Interviewer: This site on a porin from Vibrionaceae mixes charged and greasy side chains on a helix, flanked by loops and strands with exposed backbone. How does an antibody Fv satisfy such varied chemistry?

The target is: MRIEFNIFKSNTQWGVTTHQMNSDILLRNVLTKGKVSDLNLQFSYDEHTSKGTIANSSNQIIGDFLVSF

The starting design is: VH: QVQLVQSGAEVKKPGASVKVSCKGSGYGSGVVFIHWVRQAPGQRLEWIGEILPAKSSTYYNQKFKGRVTLTVDISASTAYMELSSLRSEDTAVYYCARSDLSDDSLFVFDVWGQGTLVTVSS VL: DVVMTQSPLSLPVTPGEPASISCRSSQSLRNGNVKEDLNWYLQKPGQSPQLLIYGVSNRASGVPDRFSGSGSGTDFTLKISRVEAEDVGVYYCMQADHDPITFGQGTKVEIK

The two are predicted to dock like this:
């Protein structure tokens, strides 16, 4: 599967090809390639749209991601 | 200044498990990953997986998923790799390596342990 | 998985002469607007691997400027402008743009 990430404030975009999706993989990508140092990120995912959101510990949406197969 | 010190060599029989330790520093702070990499005789380096000690977050190479478990003891500044259901092809030198982030940081293994030889023989 | 292919696999060199090692990926490492995560390691005889180059072209701390990296997409190169006896060992490229992280086969550099 392919996951495309977007961090809004820094305008940083990248993707990853992976065999699995979970919160650990999402966190790994945002910490390393998204250059977000917040260890307490929260992820949500909508299976119907294949879209997700990235929120900080204050529930502010800081980015999104899109899953494709 | 930063060093990773691994546990000593191990000899195991097929079907057994091995647990290799990797003692370092600063595991509970910041964005520091501990990776595990192995090298069988005459073979390329092979990435096994990673742990983010601050969150105990893990990600495994699918090749080893189901047989490998990565853990950390933050108070002891020690990471562990346990590999189960050992086979002769698991004979290799096992390394731990640190990845640390900076302004232009990418996933790089900037500090490596000395390696732990695991021999699996019947 | 992304396959990393190095060439040559064996590289005998004369001290003082240049050396060049190629690393090719089975798919592009270009990745949105972030820097390609292509790295080079040297494993000297009897030692653990050590970082030489990260992010295609950045030298790690303490690495002499005779080492340089270049490339993009699928084709990457490590160059040693003047090989010294201490440069012998096996050189590996590694990609971390795609899961899982993968290494090349290695290039054994030795004095002839």
């Amino acid at each position: 599967m392919r996951i495309e990430f977007n961090i809004f404030k820094s305008n940083t975009q990248w993707g990853v090809t992976t065999h699995q999706m979970n919160s650990d993989i999402l966190l790994r990508n945002v910490l390393t390639k998204g250059k977000v140092s917040d260890l307490n990120l929260q992820f949500s995912y909508d299976e119907h749209t294949s879209k997700g959101t990235i929120a900080n510990s204050s529930n502010q949406i800081i980015g999104d991601f899109l899953v494709s197969f | 200044q930063v060093q990773l010190v691994q546990s000593g060599a191990e000899v195991k029989k097929p079907g057994a498990s091995v647990k290799v330790s990797c003692k370092g520093s600063g595991y509970g702070s910041g964005v520091v990953f501990i990776h595990w990499v192995r090298q069988a005789p005459g073979q390329r380096l092979e990435w096994i997986g990673e742990i983010l000690p601050a969150k105990s977050s893990t990600y495994y190479n699918q090749k080893f998923k189901g047989r490998v478990t990565l853990t950390v003891d933050i108070s002891a500044s020690t990471a562990y790799m346990e590999l189960s259901s050992l086979r002769s092809e698991d004979t290799a030198v096992y390394y731990c390596a640190r990845s640390d982030l900076s302004d232009d940081s990418l996933f790089v293994f900037d500090v490596w342990g000395q390696g732990t030889l695991v021999t699996v023989s019947s | 998985d992304v396959v990393m292919t190095q060439s040559p696999l064996s590289l005998p060199v004369t001290p003082g002469e240049p050396a060049s090692i190629s690393c090719r990926s089975s798919q592009s490492l270009r990745n949105g607007n972030v820097k390609e995560d292509l790295n080079w390691y040297l494993q000297k005889p009897g030692q653990s691997p050590q970082l030489l180059i990260y992010g295609v072209s950045n030298r790690a701390s303490g690495v002499p400027d005779r080492f340089s990296g270049s490339g993009s997409g699928t084709d990457f190169t490590l160059k040693i402008s003047r090989v010294e006896a201490e440069d012998v060992g096996v050189y590996y490229c590694m990609q971390a743009d795609h899961d899982p992280i993968t290494f090349g086969q290695g290039t054994k550099v030795e004095i002839k």

Designer: Every structure here is model-generated, and every effect on binding is predicted from it, not measured. Numbering runs sequentially along each chain, not by an antibody scheme. Antibody residues are marked heavy or light; all others are the target's. Each variant is compared with the reference, the best design so far.

Interviewer: Light G32, in CDR-L1, grazes Q13 and W14. What does light G32A do?

Designer: The model makes it less likely to bind. The alanine rests against Q13, while heavy F33 loses T32. This loop may need glycine's flexibility.

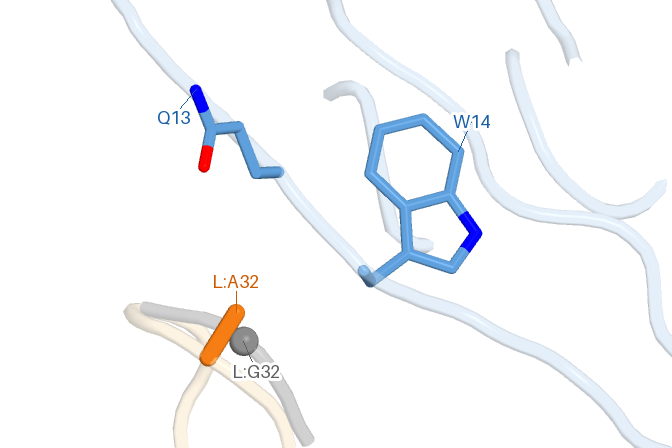
Light G32A beside Q13 and W14, with the old side chain gray, the new one orange and target residues blue. In every panel, a dashed line is a polar contact in that particular model; the discussion ignores those that don't recur across predictions.

Interviewer: Heavy S57, in CDR-H2, hydrogen-bonds to D24 on the helix. What about heavy S57K?

Designer: Predicted binding is about as likely as before. Lysine forms a salt bridge with D24, perhaps just trading one polar contact for another. Serine stays.

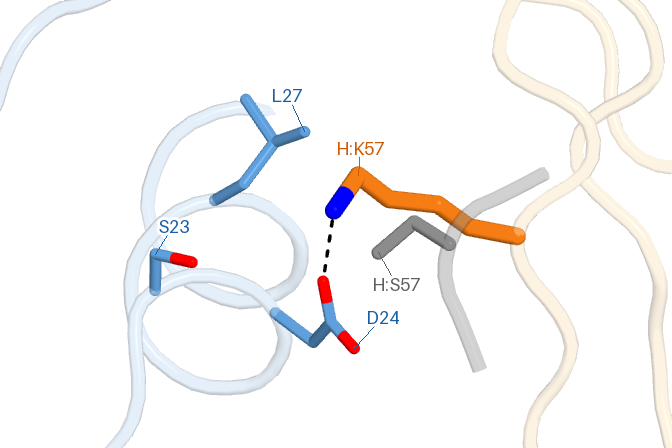
Heavy S57K with S23, D24 and L27.

Interviewer: Heavy F33, in CDR-H1, lies against R28 and T32 on the helix. How does heavy F33V fare?

Designer: It is less likely to bind, by the model. Valine makes no lasting contact, probably because it lacks the ring's reach.

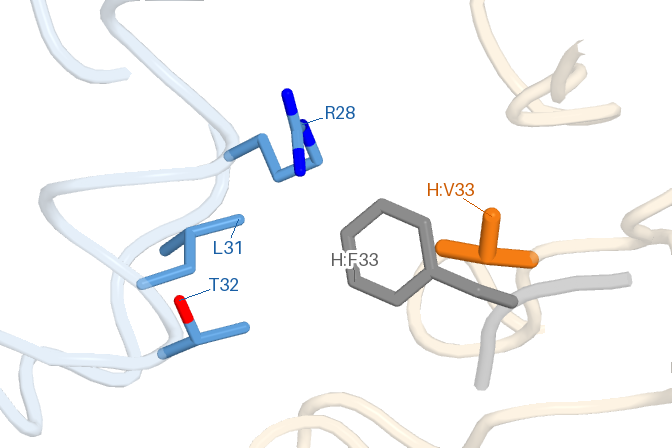
Heavy F33V with R28, L31 and T32.

Interviewer: Take heavy F33E, heavy T58R and heavy F107N together. Both phenylalanines touch R28 and T32, and heavy T58 bonds to D24 through its backbone.

Designer: Binding becomes far less likely in the model. The glutamate finds no steady partner, the arginine only skims D24, and the asparagine hardly meets the helix. Removing two rings plausibly hurts, but the blame cannot be apportioned.

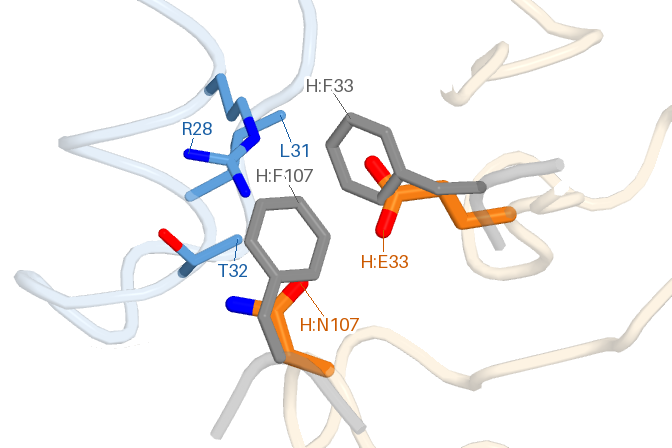
Heavy F107N and heavy F33E with R28, L31 and T32.

Interviewer: And heavy G30R, heavy F33P and heavy Y59N? The glycine grazes L39, the phenylalanine covers R28 and T32, and the CDR-H2 tyrosine hydrogen-bonds to T18 while touching Q20, I25 and R28.

Designer: That variant is predicted to be much less likely to bind. Neither arginine nor proline holds a contact, and asparagine keeps only R28. Lost aromatic packing is a likely cause, though proline could also distort the loop.

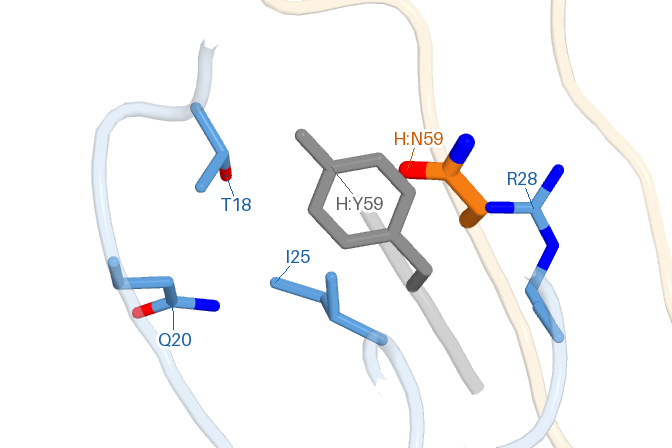
Heavy Y59N with T18, Q20, I25 and R28.

Interviewer: Heavy V31, in CDR-H1, touches the target's L31. What comes of heavy V31I?

Designer: By the model it is more likely to bind, and it becomes the reference. Isoleucine keeps L31 and also reaches S37 and L39 in the neighbouring loop. The extra carbon seems to fill a largely greasy gap, outweighing a lost salt bridge between light D37 and K33.

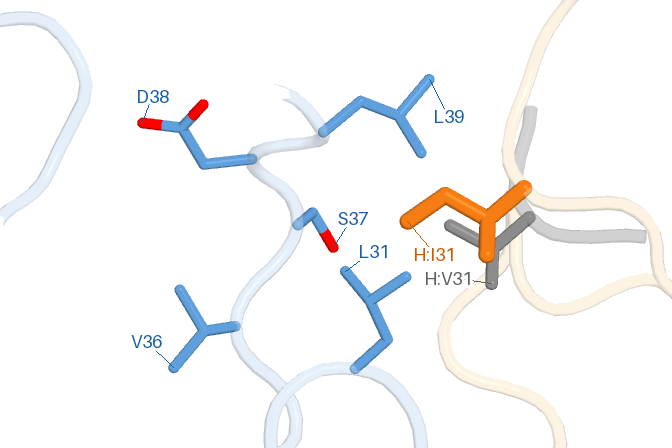
Heavy V31I with L31, V36, S37, D38 and L39.

Interviewer: On that reference, what if heavy F33N replaces the ring against R28 and T32?

Designer: The modelled chance of binding falls. Asparagine makes no stable contact, and the return of light D37's salt bridge does not compensate. Like valine, it is probably too short.

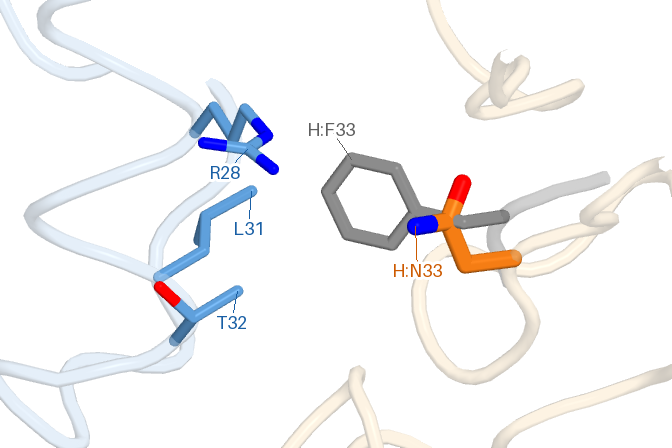
Heavy F33N with R28, L31 and T32.

Interviewer: Heavy L106, in CDR-H3, just brushes K35. What does heavy L106F change?

Designer: The prediction hardly moves, so leucine stays. The ring has no consistent target contact, suggesting that bulk here goes unused.

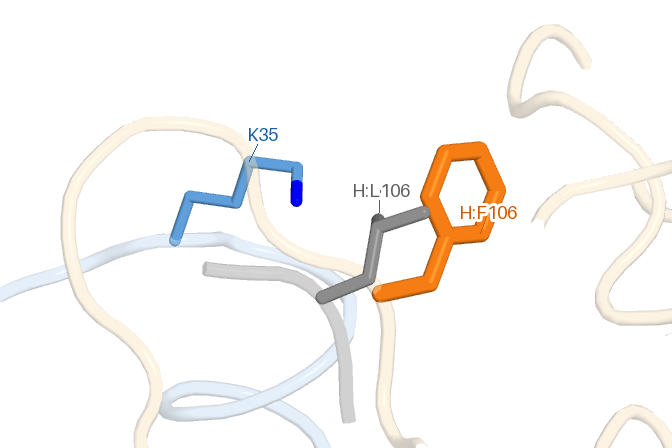
Heavy L106F with K35.

Interviewer: Heavy G30 sits at the fringe of L39. How about heavy G30L?

Designer: It comes out about equally likely to bind. Leucine also only grazes L39, apparently adding little, and is not carried forward.

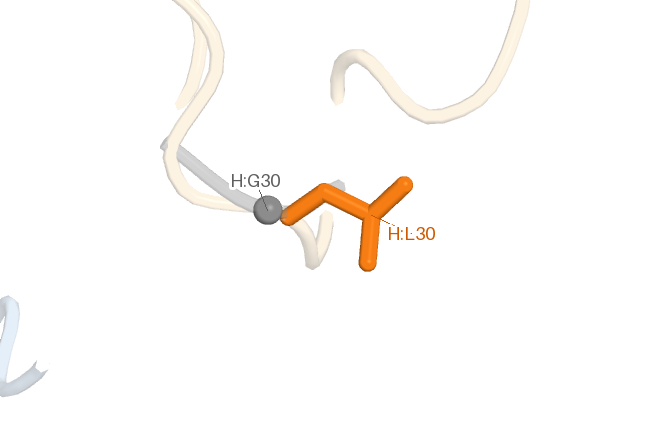
Heavy G30L, with no target residue close enough to draw.

Interviewer: Consider heavy D104I and heavy F107L in CDR-H3, with light D97S in CDR-L3. Heavy D104 has no steady contact, heavy F107 meets R28 and T32, and light D97 skims G15 and K33.

Designer: This variant is more likely to bind, by the model, and all three mutations enter the reference. Isoleucine still has no partner, leucine keeps only T32, and serine brushes K33. Those contacts do not explain the gain. Shedding two poorly paired negative charges might help, but no single mutation can take the credit.

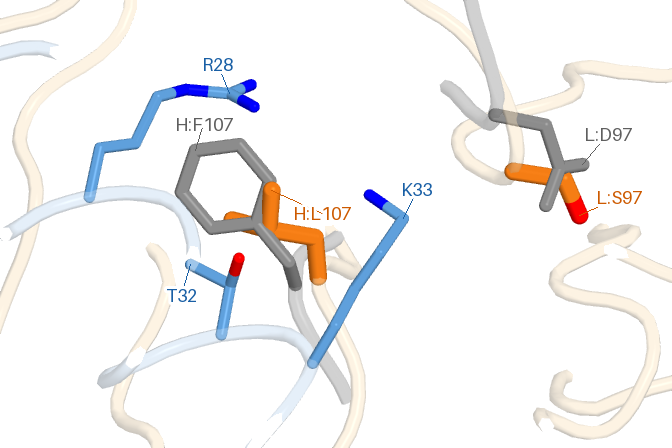
Heavy F107L and light D97S with R28, T32 and K33.

Interviewer: What about light N33D, light S97D and light I101Y? The CDR-L1 asparagine hydrogen-bonds to the backbone of N11 and Q13 and lies against T12 and Q13. The serine grazes K33, and the isoleucine R28.

Designer: The model rates the combination less likely to bind. Light Y101 gains a hydrogen bond to R28 and light D97 stays marginal, while light D33 keeps its bonds to Q13 but loses N11. That loss may matter, though the effects are entangled.

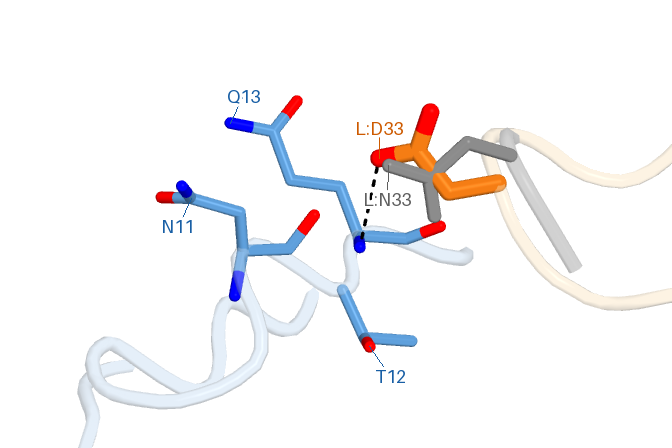
Light N33D with N11, T12 and Q13.

Interviewer: Light S97 only just reaches K33. What happens with light S97N?

Designer: Binding is predicted to be less likely. Asparagine brushes G15, V16 and K33, while heavy Y59 shifts off R28 and heavy F33 off T32. A small side chain may fit best here, consistent with both combinations that exchange serine and aspartate.

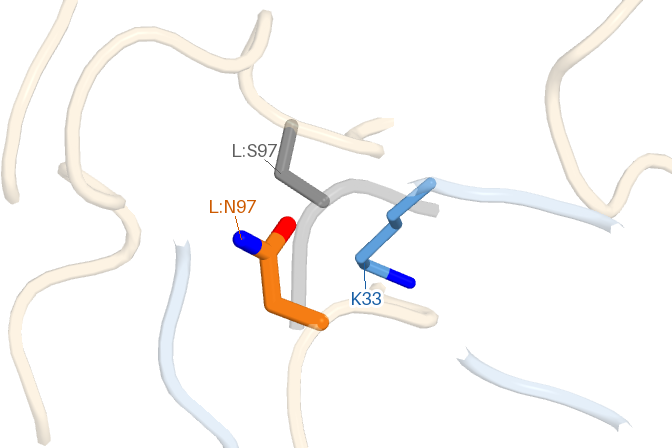
Light S97N with K33.

Interviewer: And light N33D alone, replacing the amide that bonds to the N11 and Q13 backbone?

Designer: It is far less likely to bind, by the model. Again the Q13 bonds survive and the N11 bond goes, and several heavy chain contacts disappear too. Asparagine can donate a hydrogen bond to a backbone carbonyl, whereas a charged aspartate side chain cannot, which probably explains it. The accompanying mutations in the earlier combination may have softened the damage.

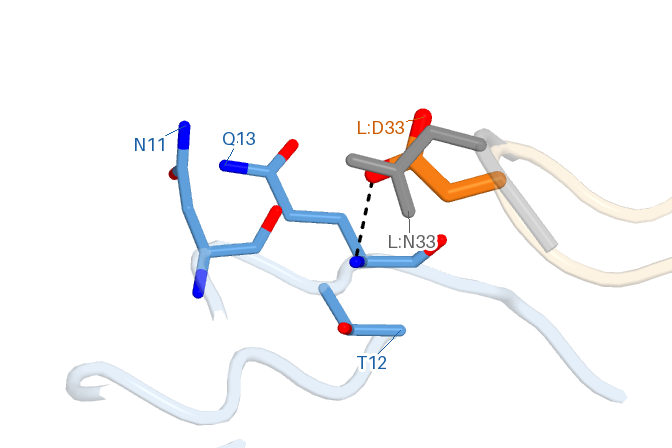
Light N33D alone, with N11, T12 and Q13.

Interviewer: Suppose heavy A54S, heavy S57T and light I101L come together. The alanine grazes L39, the serine touches and hydrogen-bonds to D24, and the isoleucine skims R28.

Designer: The computed likelihood of binding drops. Both heavy positions keep their contacts, while the leucine loses touch. Elsewhere heavy Y59 leaves R28, and heavy E50 sits near the like-charged D24. Repulsion could contribute, but the responsible mutation is unclear.

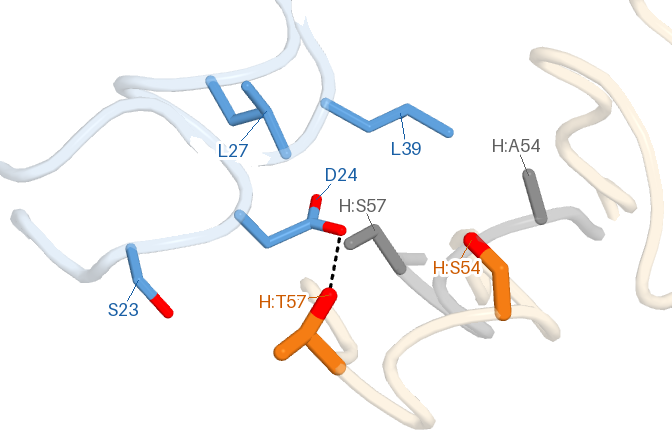
Heavy S57T and heavy A54S with S23, D24, L27 and L39.

Interviewer: Heavy E50, in CDR-H2, lies against R28 and forms a salt bridge with it. What does heavy E50W do?

Designer: It leaves the design much less likely to bind in the model. Tryptophan still touches R28 but cannot pair with its charge, and heavy K55 loses L39 and N40. The missing salt bridge is the likeliest cause, perhaps with crowding.

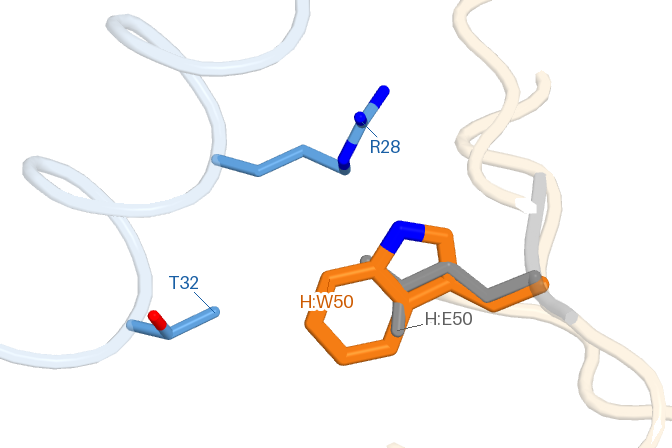
Heavy E50W with R28 and T32.

Interviewer: Heavy L101, in CDR-H3, rests on T32. How does heavy L101H compare?

Designer: The model finds it neither more nor less likely to bind, so leucine remains. Histidine also meets T32, suggesting that either side chain supplies enough surface.

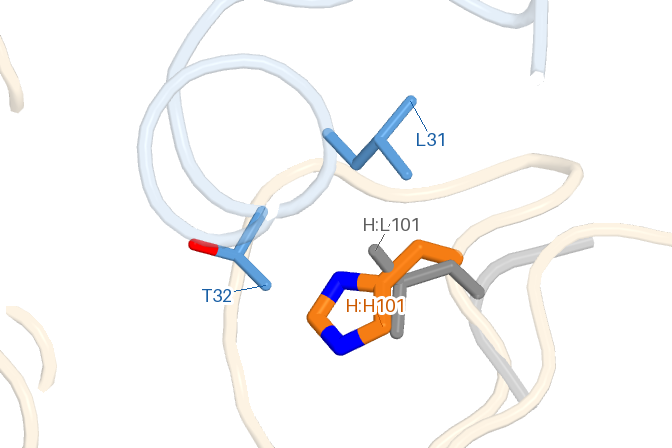
Heavy L101H with L31 and T32.

Interviewer: Which design is best overall?

Designer: The one carrying heavy V31I, heavy D104I, heavy F107L and light D97S. By the model it is far more likely to bind than the start, and its interface is predicted with confidence.

Its sequence is: VH: QVQLVQSGAEVKKPGASVKVSCKGSGYGSGIVFIHWVRQAPGQRLEWIGEILPAKSSTYYNQKFKGRVTLTVDISASTAYMELSSLRSEDTAVYYCARSDLSDISLLVFDVWGQGTLVTVSS VL: DVVMTQSPLSLPVTPGEPASISCRSSQSLRNGNVKEDLNWYLQKPGQSPQLLIYGVSNRASGVPDRFSGSGSGTDFTLKISRVEAEDVGVYYCMQASHDPITFGQGTKVEIK

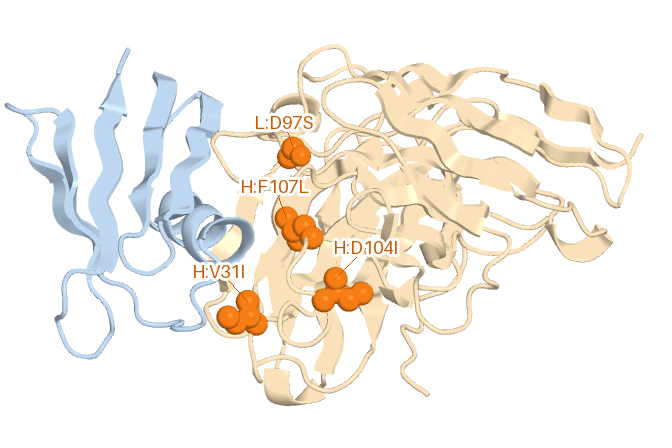
The whole final complex, with the target pale blue, the binder pale orange and side chains that differ from the start as orange spheres.

Interviewer: So what does this target want from a binder?

Designer: The predictions favor charge pairing at R28, supplied by heavy E50 and light D99, surrounded by packing along the helix. That means an aromatic ring at heavy 33, probably another at heavy 59, and side chains such as leucine at heavy 101 and heavy 107 against T32. Isoleucine at heavy 31 spans L31, S37 and L39, while D24 accepts serine or lysine at heavy 57. Along the strand, they favor asparagine as a hydrogen-bond donor at light 33, with glycine at light 32. Near K33, they prefer a small serine at light 97.

Extra bulk at heavy 30 or heavy 106 brings no predicted benefit. The changes to avoid are shrinking heavy F33, enlarging light G32 or light S97, and especially putting aspartate at light 33 or trading the charge of heavy E50 for a bulky ring.